The target is a LuxR family transcriptional regulator from Bacteroidota, and the sequence used here may represent just one of its domains. The starting binder is a minibinder of 63 residues. All structures and binding outcomes described here come from computation rather than experiment.

Target sequence: MLRIAIADDHTLFRKSLHLLIGTFDQMTVVLEASSGIELLKKLDAISTDILLLDLQMPEMDGFETCIKVKQLYPEIKILILTQLDEVETIKKAMTMGVQGYFTKNTPPNELENAILKMHDNGFYFEKDLTSIITEIHKNPSFKFDPGKEIIFTARELEIIELTAIGLKAKEIAEKLFISTKTVNAHKQNIQQKYGFETMMSAILYSIHHQIITLKDLDKNR

Starting binder sequence: SNSKSEEERKEKIRRIAEFFLRFLSHPKVELSDEDVEEIIEELKENGLEDFIEEFLELAKAKQ

The two are predicted to dock like this:
């Protein structure tokens, strides 16, 4: 049973999300908040697996809220709710290393799948990440500080590439002839060994430093 | 201008209402009488009275 928190200052959105999530057998809403400050207070007392976070909240910037949640509650996976026409918001969320995003134009029946994918695979992003990754890579103000030069092993690169094209851990396991448990261990080891907060951070680093290319991603599709 | 800024705010609120109604349209979502009353009140508070008829039709279709 996945424990879901909702942070959104619009009562209509919170109510609609709560009602919809209540229809999903594998999850339950345990926490609602109308601001980042209220969220952080409640997280101290309420165990949470996944946070649905709106970025347009009063008092505390949603990005500031995201940073504080990741810092104080690193086990919580964050799914950003955003509007389709806010590409800059999606870019910023991806560079901050959130586990996923769900656009307000995405069909509501995909929300359950998005949450389950994020739980199982550690991330969820809409299809066709290539255009967003390409635009981030071209941004001259974008910087991803590696701290050190990173040299991935061949297996680490395989995991990064297959994750980048959206394969689930089970699909990666099948393709690499290893167990799903081993795939997830590789993902955790990549993040711990190199200091990436998410696999998306590892993917962005790899593309930015030309360790993998967008052509390579299209070929493995 | 102040008029253009207010028009942009209203359009954003309307897109929010459309998204919210799409979430409620999910076949498994059930609406109690209390849910219906609360949602109507929220629509009125946000200046979205023109969505009330669409919402009520959605709620009827779920019964």

The site lies along the target helix running from T11 to T23, together with P108, N109 and L111 of another helix. The strand residues L81 and F102 and the loop residues H10, Q56, Q83, K104 and N105 complete it. The starting binder has no reliably predicted position on the target. Each step tests a mutation against the reference, meaning the best design so far.

## Step 1: L43I

L43I, in the binder's second helix, leaves predicted affinity about where it was. Isoleucine keeps the size and hydrophobicity of leucine but branches closer to the backbone. Neither version docks convincingly, so there are no dependable contacts to compare, and the starting design remains the reference.

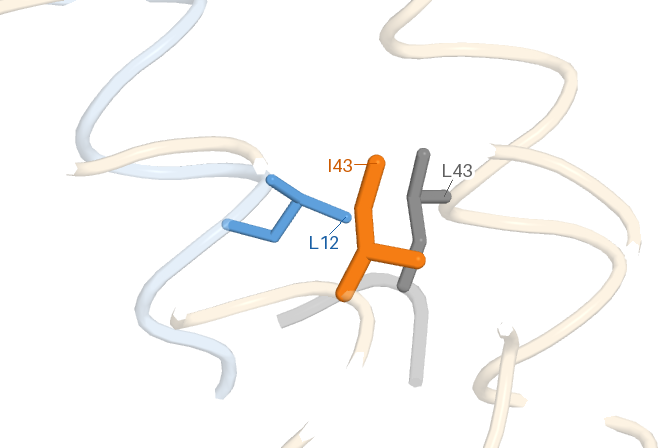
Binder mutation L43I near target L12, with the old side chain gray, the new one orange and target residues blue, as in every close-up. Only one of the repeated predictions is pictured each time, with dashes for its possible hydrogen bonds; the text counts only contacts that most of the models share.

## Step 2: F20L

Replacing an aromatic ring in the first helix with a smaller aliphatic group, F20L, makes no appreciable difference to the score. The binder's placement is still uncertain, so the result says little about what this position would prefer in a settled interface. F20 stays.

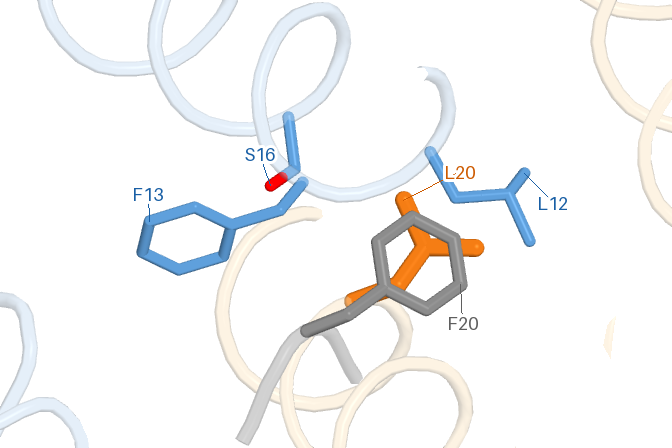
Binder mutation F20L with target L12, F13 and S16.

## Step 3: H26I

H26I, in the loop after the binder's first helix, is predicted to be harmful. It exchanges a flat, polar ring for a branched hydrocarbon that has no side-chain hydrogen bonds to offer. With neither design reliably docked, the loss cannot be traced to a contact. The mutation is dropped.

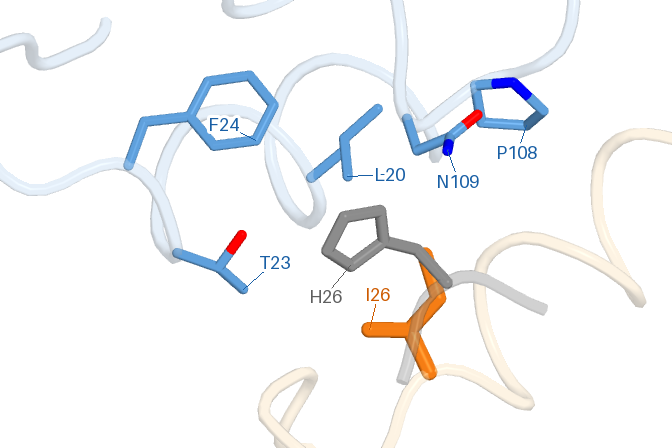
Binder mutation H26I with target L20, T23, F24, P108 and N109.

## Step 4: I39V

With I39V, the design is expected to bind about as well as the reference. Valine shortens this second-helix side chain by a carbon while keeping its branching. The prediction still settles on no clear binding arrangement, and I39 is retained.

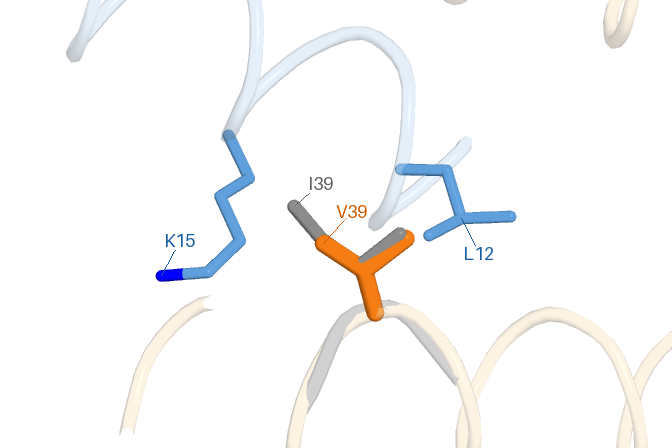
Binder mutation I39V with target L12 and K15.

## Step 5: D35L

Predicted affinity falls with D35L. The mutation removes a negative charge from the binder's second helix and puts a nonpolar group of similar size in its place. The charge may be useful, but both placements are too uncertain to show how. The reference keeps D35.

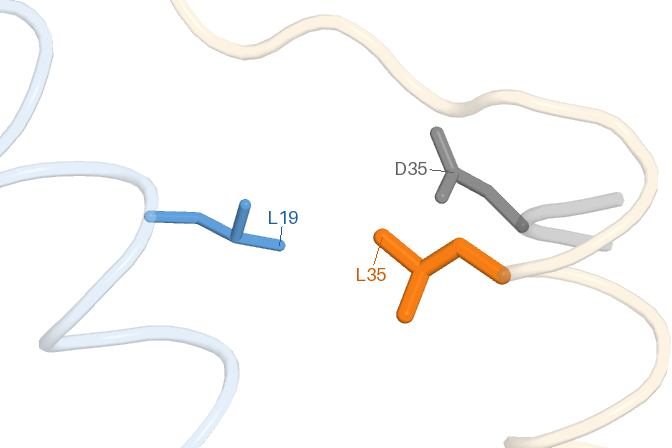
Binder mutation D35L with target L19, the old binder being laid onto the new pose.

## Step 6: F23K

F23K, late in the first helix, is predicted to be harmless but brings no gain. A flexible, positively charged chain is very different from a phenyl ring, yet neither yields a trustworthy complex. A tie between two poorly docked designs is weak evidence that a position is unimportant. The reference is unchanged.

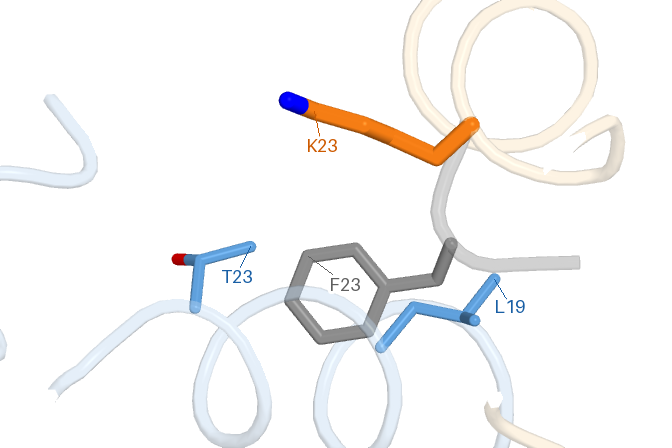
Binder mutation F23K with target L19 and T23, the old binder being laid onto the new pose.

## Step 7: F23Y

The modelled interface improves greatly with F23Y. The binder now takes up a well-defined position, with its Y23 resting against target F13, S16, L17, L20 and P108. This largely hydrophobic pocket suits an aromatic ring.

Phenylalanine has the same ring, however, so the difference lies in the hydroxyl. It may improve the fit or favor one orientation at the pocket's polar edge, but no hydrogen bond is identified for it, and the contacts do not fully explain the gain. The Y23 design becomes the reference.

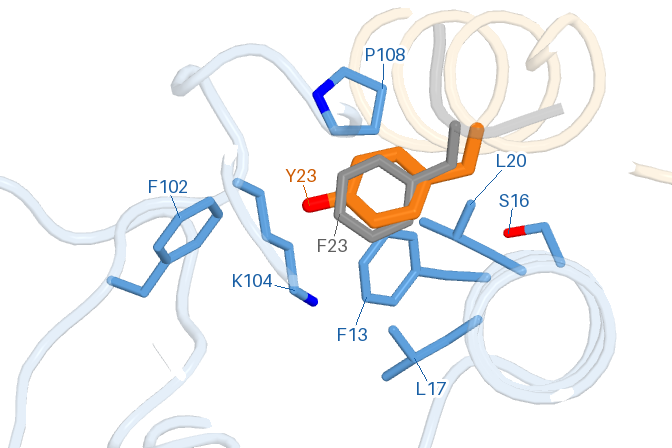
Binder mutation F23Y with target F13, S16, L17, L20, F102, K104 and P108.

## Step 8: F20M

F20M, made with Y23 in place, is expected to give a much stronger binder. Methionine lies against target L12 and S16, just as phenylalanine does, while in the second helix binder D35 gains contact with target L19.

Since the partners of position 20 are the same, the likely advantage is shape. A slender, flexible chain can follow the surface of the target helix and may let the rest of the binder settle closer. M20 joins Y23 in the reference.

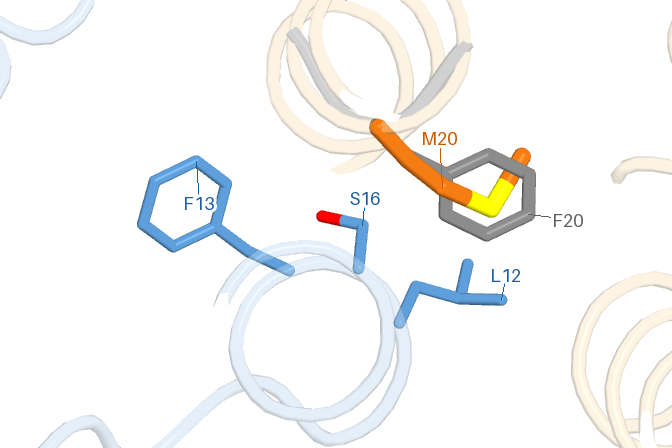
Binder mutation F20M with target L12, F13 and S16.

## Step 9: I16L

The first-helix mutation I16L is inferior by the score. Where isoleucine meets only target H10, leucine also reaches F13, Q83 and K104. Elsewhere, binder K12 gains a backbone hydrogen bond to target Q83, binder Y23 touches target S16, and binder V29 touches target T23, while binder H26 loses target N109.

The added contacts bring no predicted benefit. One reading is that leucine pushes nonpolar bulk into a partly polar corner and shifts the binder off a better seat. The mutation is discarded.

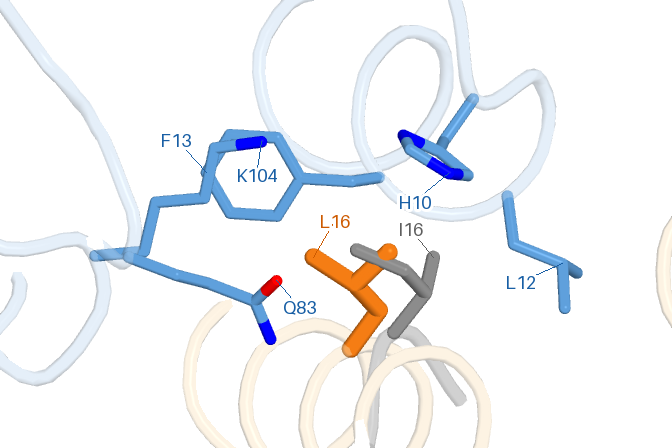
Binder mutation I16L with target H10, L12, F13, Q83 and K104.

## Step 10: Y23E

Predicted affinity falls steeply with Y23E. The reference tyrosine sits among target F13, L17, L20 and P108, whereas the glutamate variant has no dependable docking position at all. Losing the ring and offering a charge to a hydrophobic pocket are both plausible costs, consistent with the failure of lysine to establish an interface here. Y23 is kept.

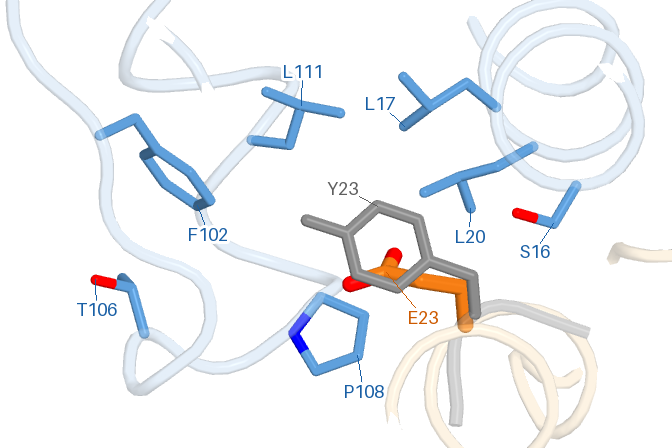
Binder mutation Y23E with target S16, L17, L20, F102, T106, P108 and L111.

## Step 11: Y23W

Y23W is expected to make a weaker binder. Tryptophan keeps the contacts with target F13, L17, L20 and P108, extends to L81, F102, K104 and L111, and donates a hydrogen bond to the backbone of K104. Binder I16 also comes against target F13.

These gains look favorable and do not account for the decline. The larger ring system may crowd the pocket or sit in it under strain. Tyrosine remains in the reference.

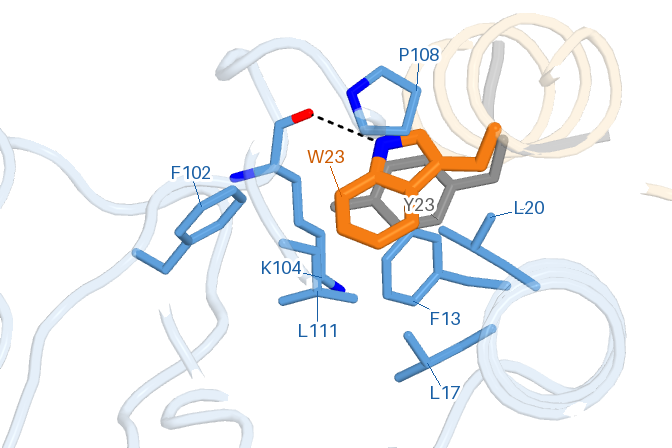
Binder mutation Y23W with target F13, L17, L20, F102, K104, P108 and L111.

## Step 12: I16S

Predicted affinity rises with I16S. Serine, like the isoleucine it replaces, rests against target H10, and no new partner appears. Taken with the leucine result, this suggests that a small polar group suits the spot beside the histidine better than a bulky hydrocarbon, although size and polarity cannot be separated here. The new reference carries S16, M20 and Y23.

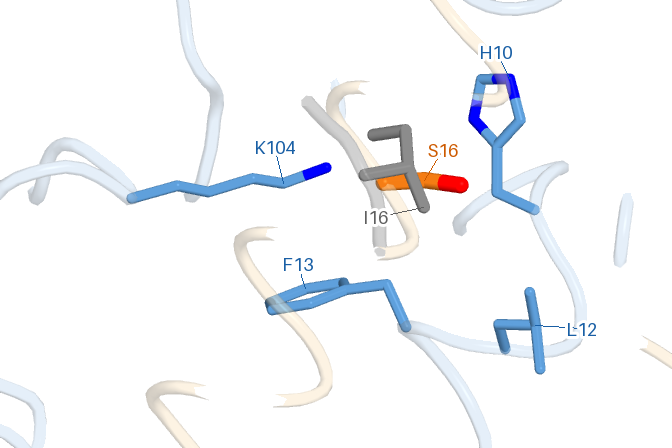
Binder mutation I16S with target H10, L12, F13 and K104.

## Step 13: M20I

With M20I, the modelled interface deteriorates sharply. Isoleucine retains target L12 and S16 and adds F13. Binder Y23 gains a hydrogen bond to the backbone of target K104, binder V29 meets target T23, and binder H26 trades target N109 for P108.

These scattered changes suggest that the binder shifts to accommodate a side chain branched next to the backbone. Hydrophobicity alone seems insufficient, since methionine outperforms both isoleucine and phenylalanine, and leucine offered no gain in the poorly docked starting design. M20 stays.

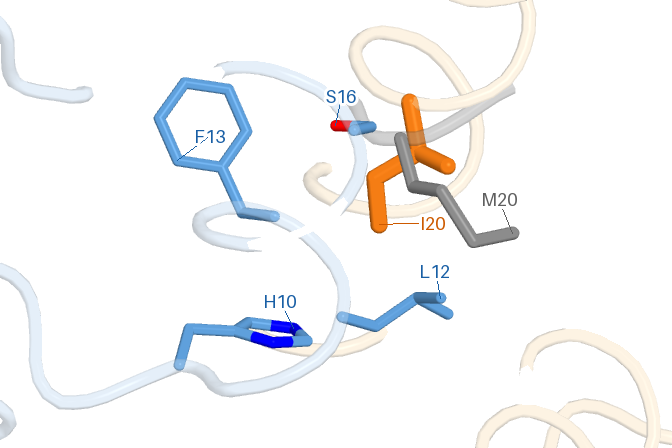
Binder mutation M20I with target H10, L12, F13 and S16.

## Step 14: H26K

H26K is predicted to be very harmful. Histidine spans target L20 and N109, but lysine holds only L20, and a new contact between binder L24 and target L19 does not compensate. The compact, polar ring probably suits this boundary between nonpolar and polar surface, which would also fit the earlier decline with isoleucine. The reference retains H26.

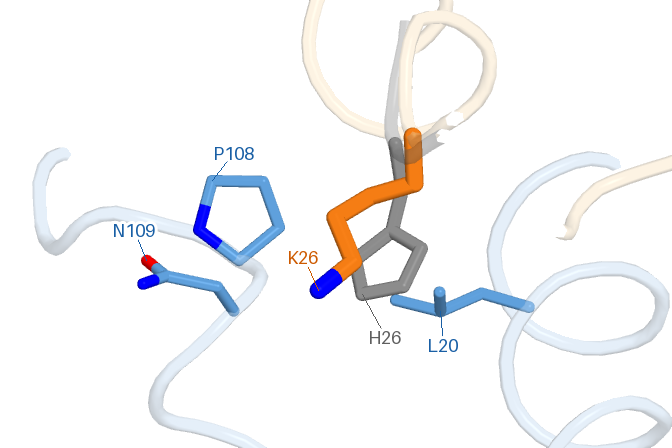
Binder mutation H26K with target L20, P108 and N109.

## Step 15: I13K

I13K, in the first helix, leaves the score essentially level. Both side chains only graze target H10, so the position appears peripheral enough to accept a charge. Binder S16 gains a hydrogen bond to H10 without any clear predicted benefit, and the mutation is not carried forward.

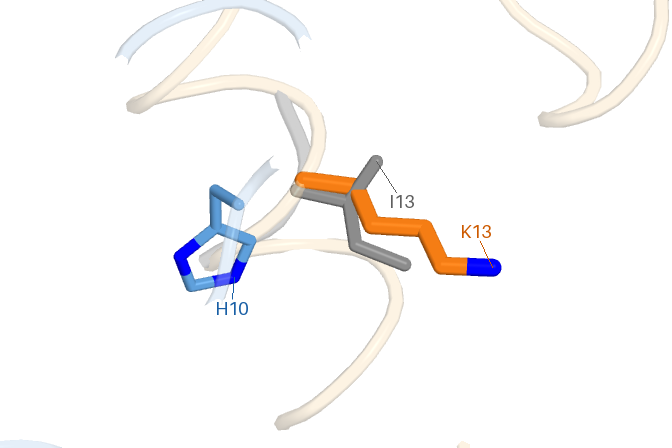
Binder mutation I13K with target H10.

## Step 16: K12M

Predicted affinity holds steady with K12M. The first-helix lysine lightly brushes target H10, Q56 and Q83, while methionine lies more firmly against H10 and Q56. Nonpolar packing on this polar rim apparently earns little, and K12 is retained.

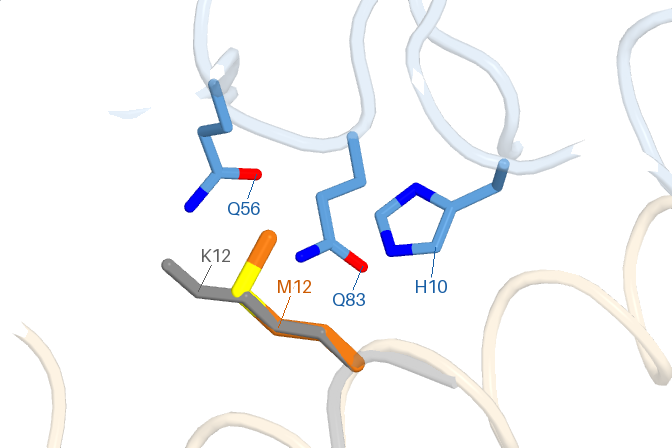
Binder mutation K12M with target H10, Q56 and Q83.

## What the target asks of a binder

The best design is the reference from step 12, combining F23Y, F20M and I16S. It has a confidently modelled interface and is expected to be a far stronger binder than the starting design.

Final binder sequence: SNSKSEEERKEKIRRSAEFMLRYLSHPKVELSDEDVEEIIEELKENGLEDFIEEFLELAKAKQ

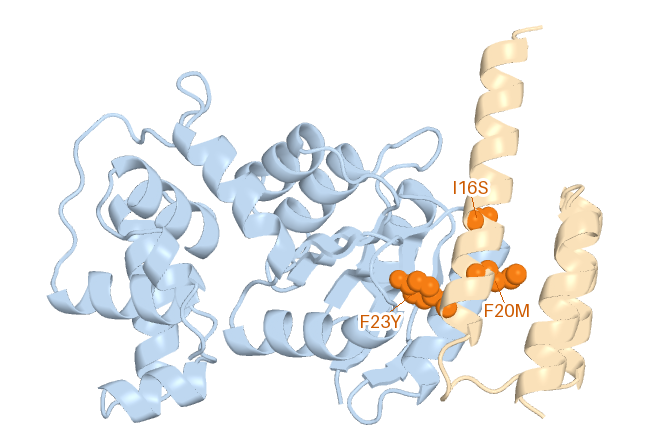
The whole final complex, with the target pale blue, the binder pale orange and side chains that differ from the start shown as orange spheres.

The predictions favor an interface built on the binder's first helix and following loop. Position 23 does best with tyrosine in the pocket of target F13, L17, L20 and P108, and position 20 with flexible, unbranched methionine against target L12 and S16. Position 16 prefers small, polar serine beside target H10, and position 26 prefers histidine between target L20 and N109.

Other contacts support this core in the model, though most were not probed. Binder F19 lies against target F13, Q83, K104 and N105, binder R22 hydrogen-bonds to the backbone of target K104 and N105, and binder V29 covers target L19 and L20. From the second helix, binder L43 meets target L12, while D35 and E38 form salt bridges with target K15, which argues for keeping them acidic.

The predictions disfavor a charge or an oversized ring at binder position 23, phenylalanine or isoleucine at 20, bulky hydrocarbons at 16, and isoleucine or lysine at 26. Positions 12 and 13 tolerate the changes tried. On this surface, a well-matched side chain appears to be worth more than one that simply touches more of the target.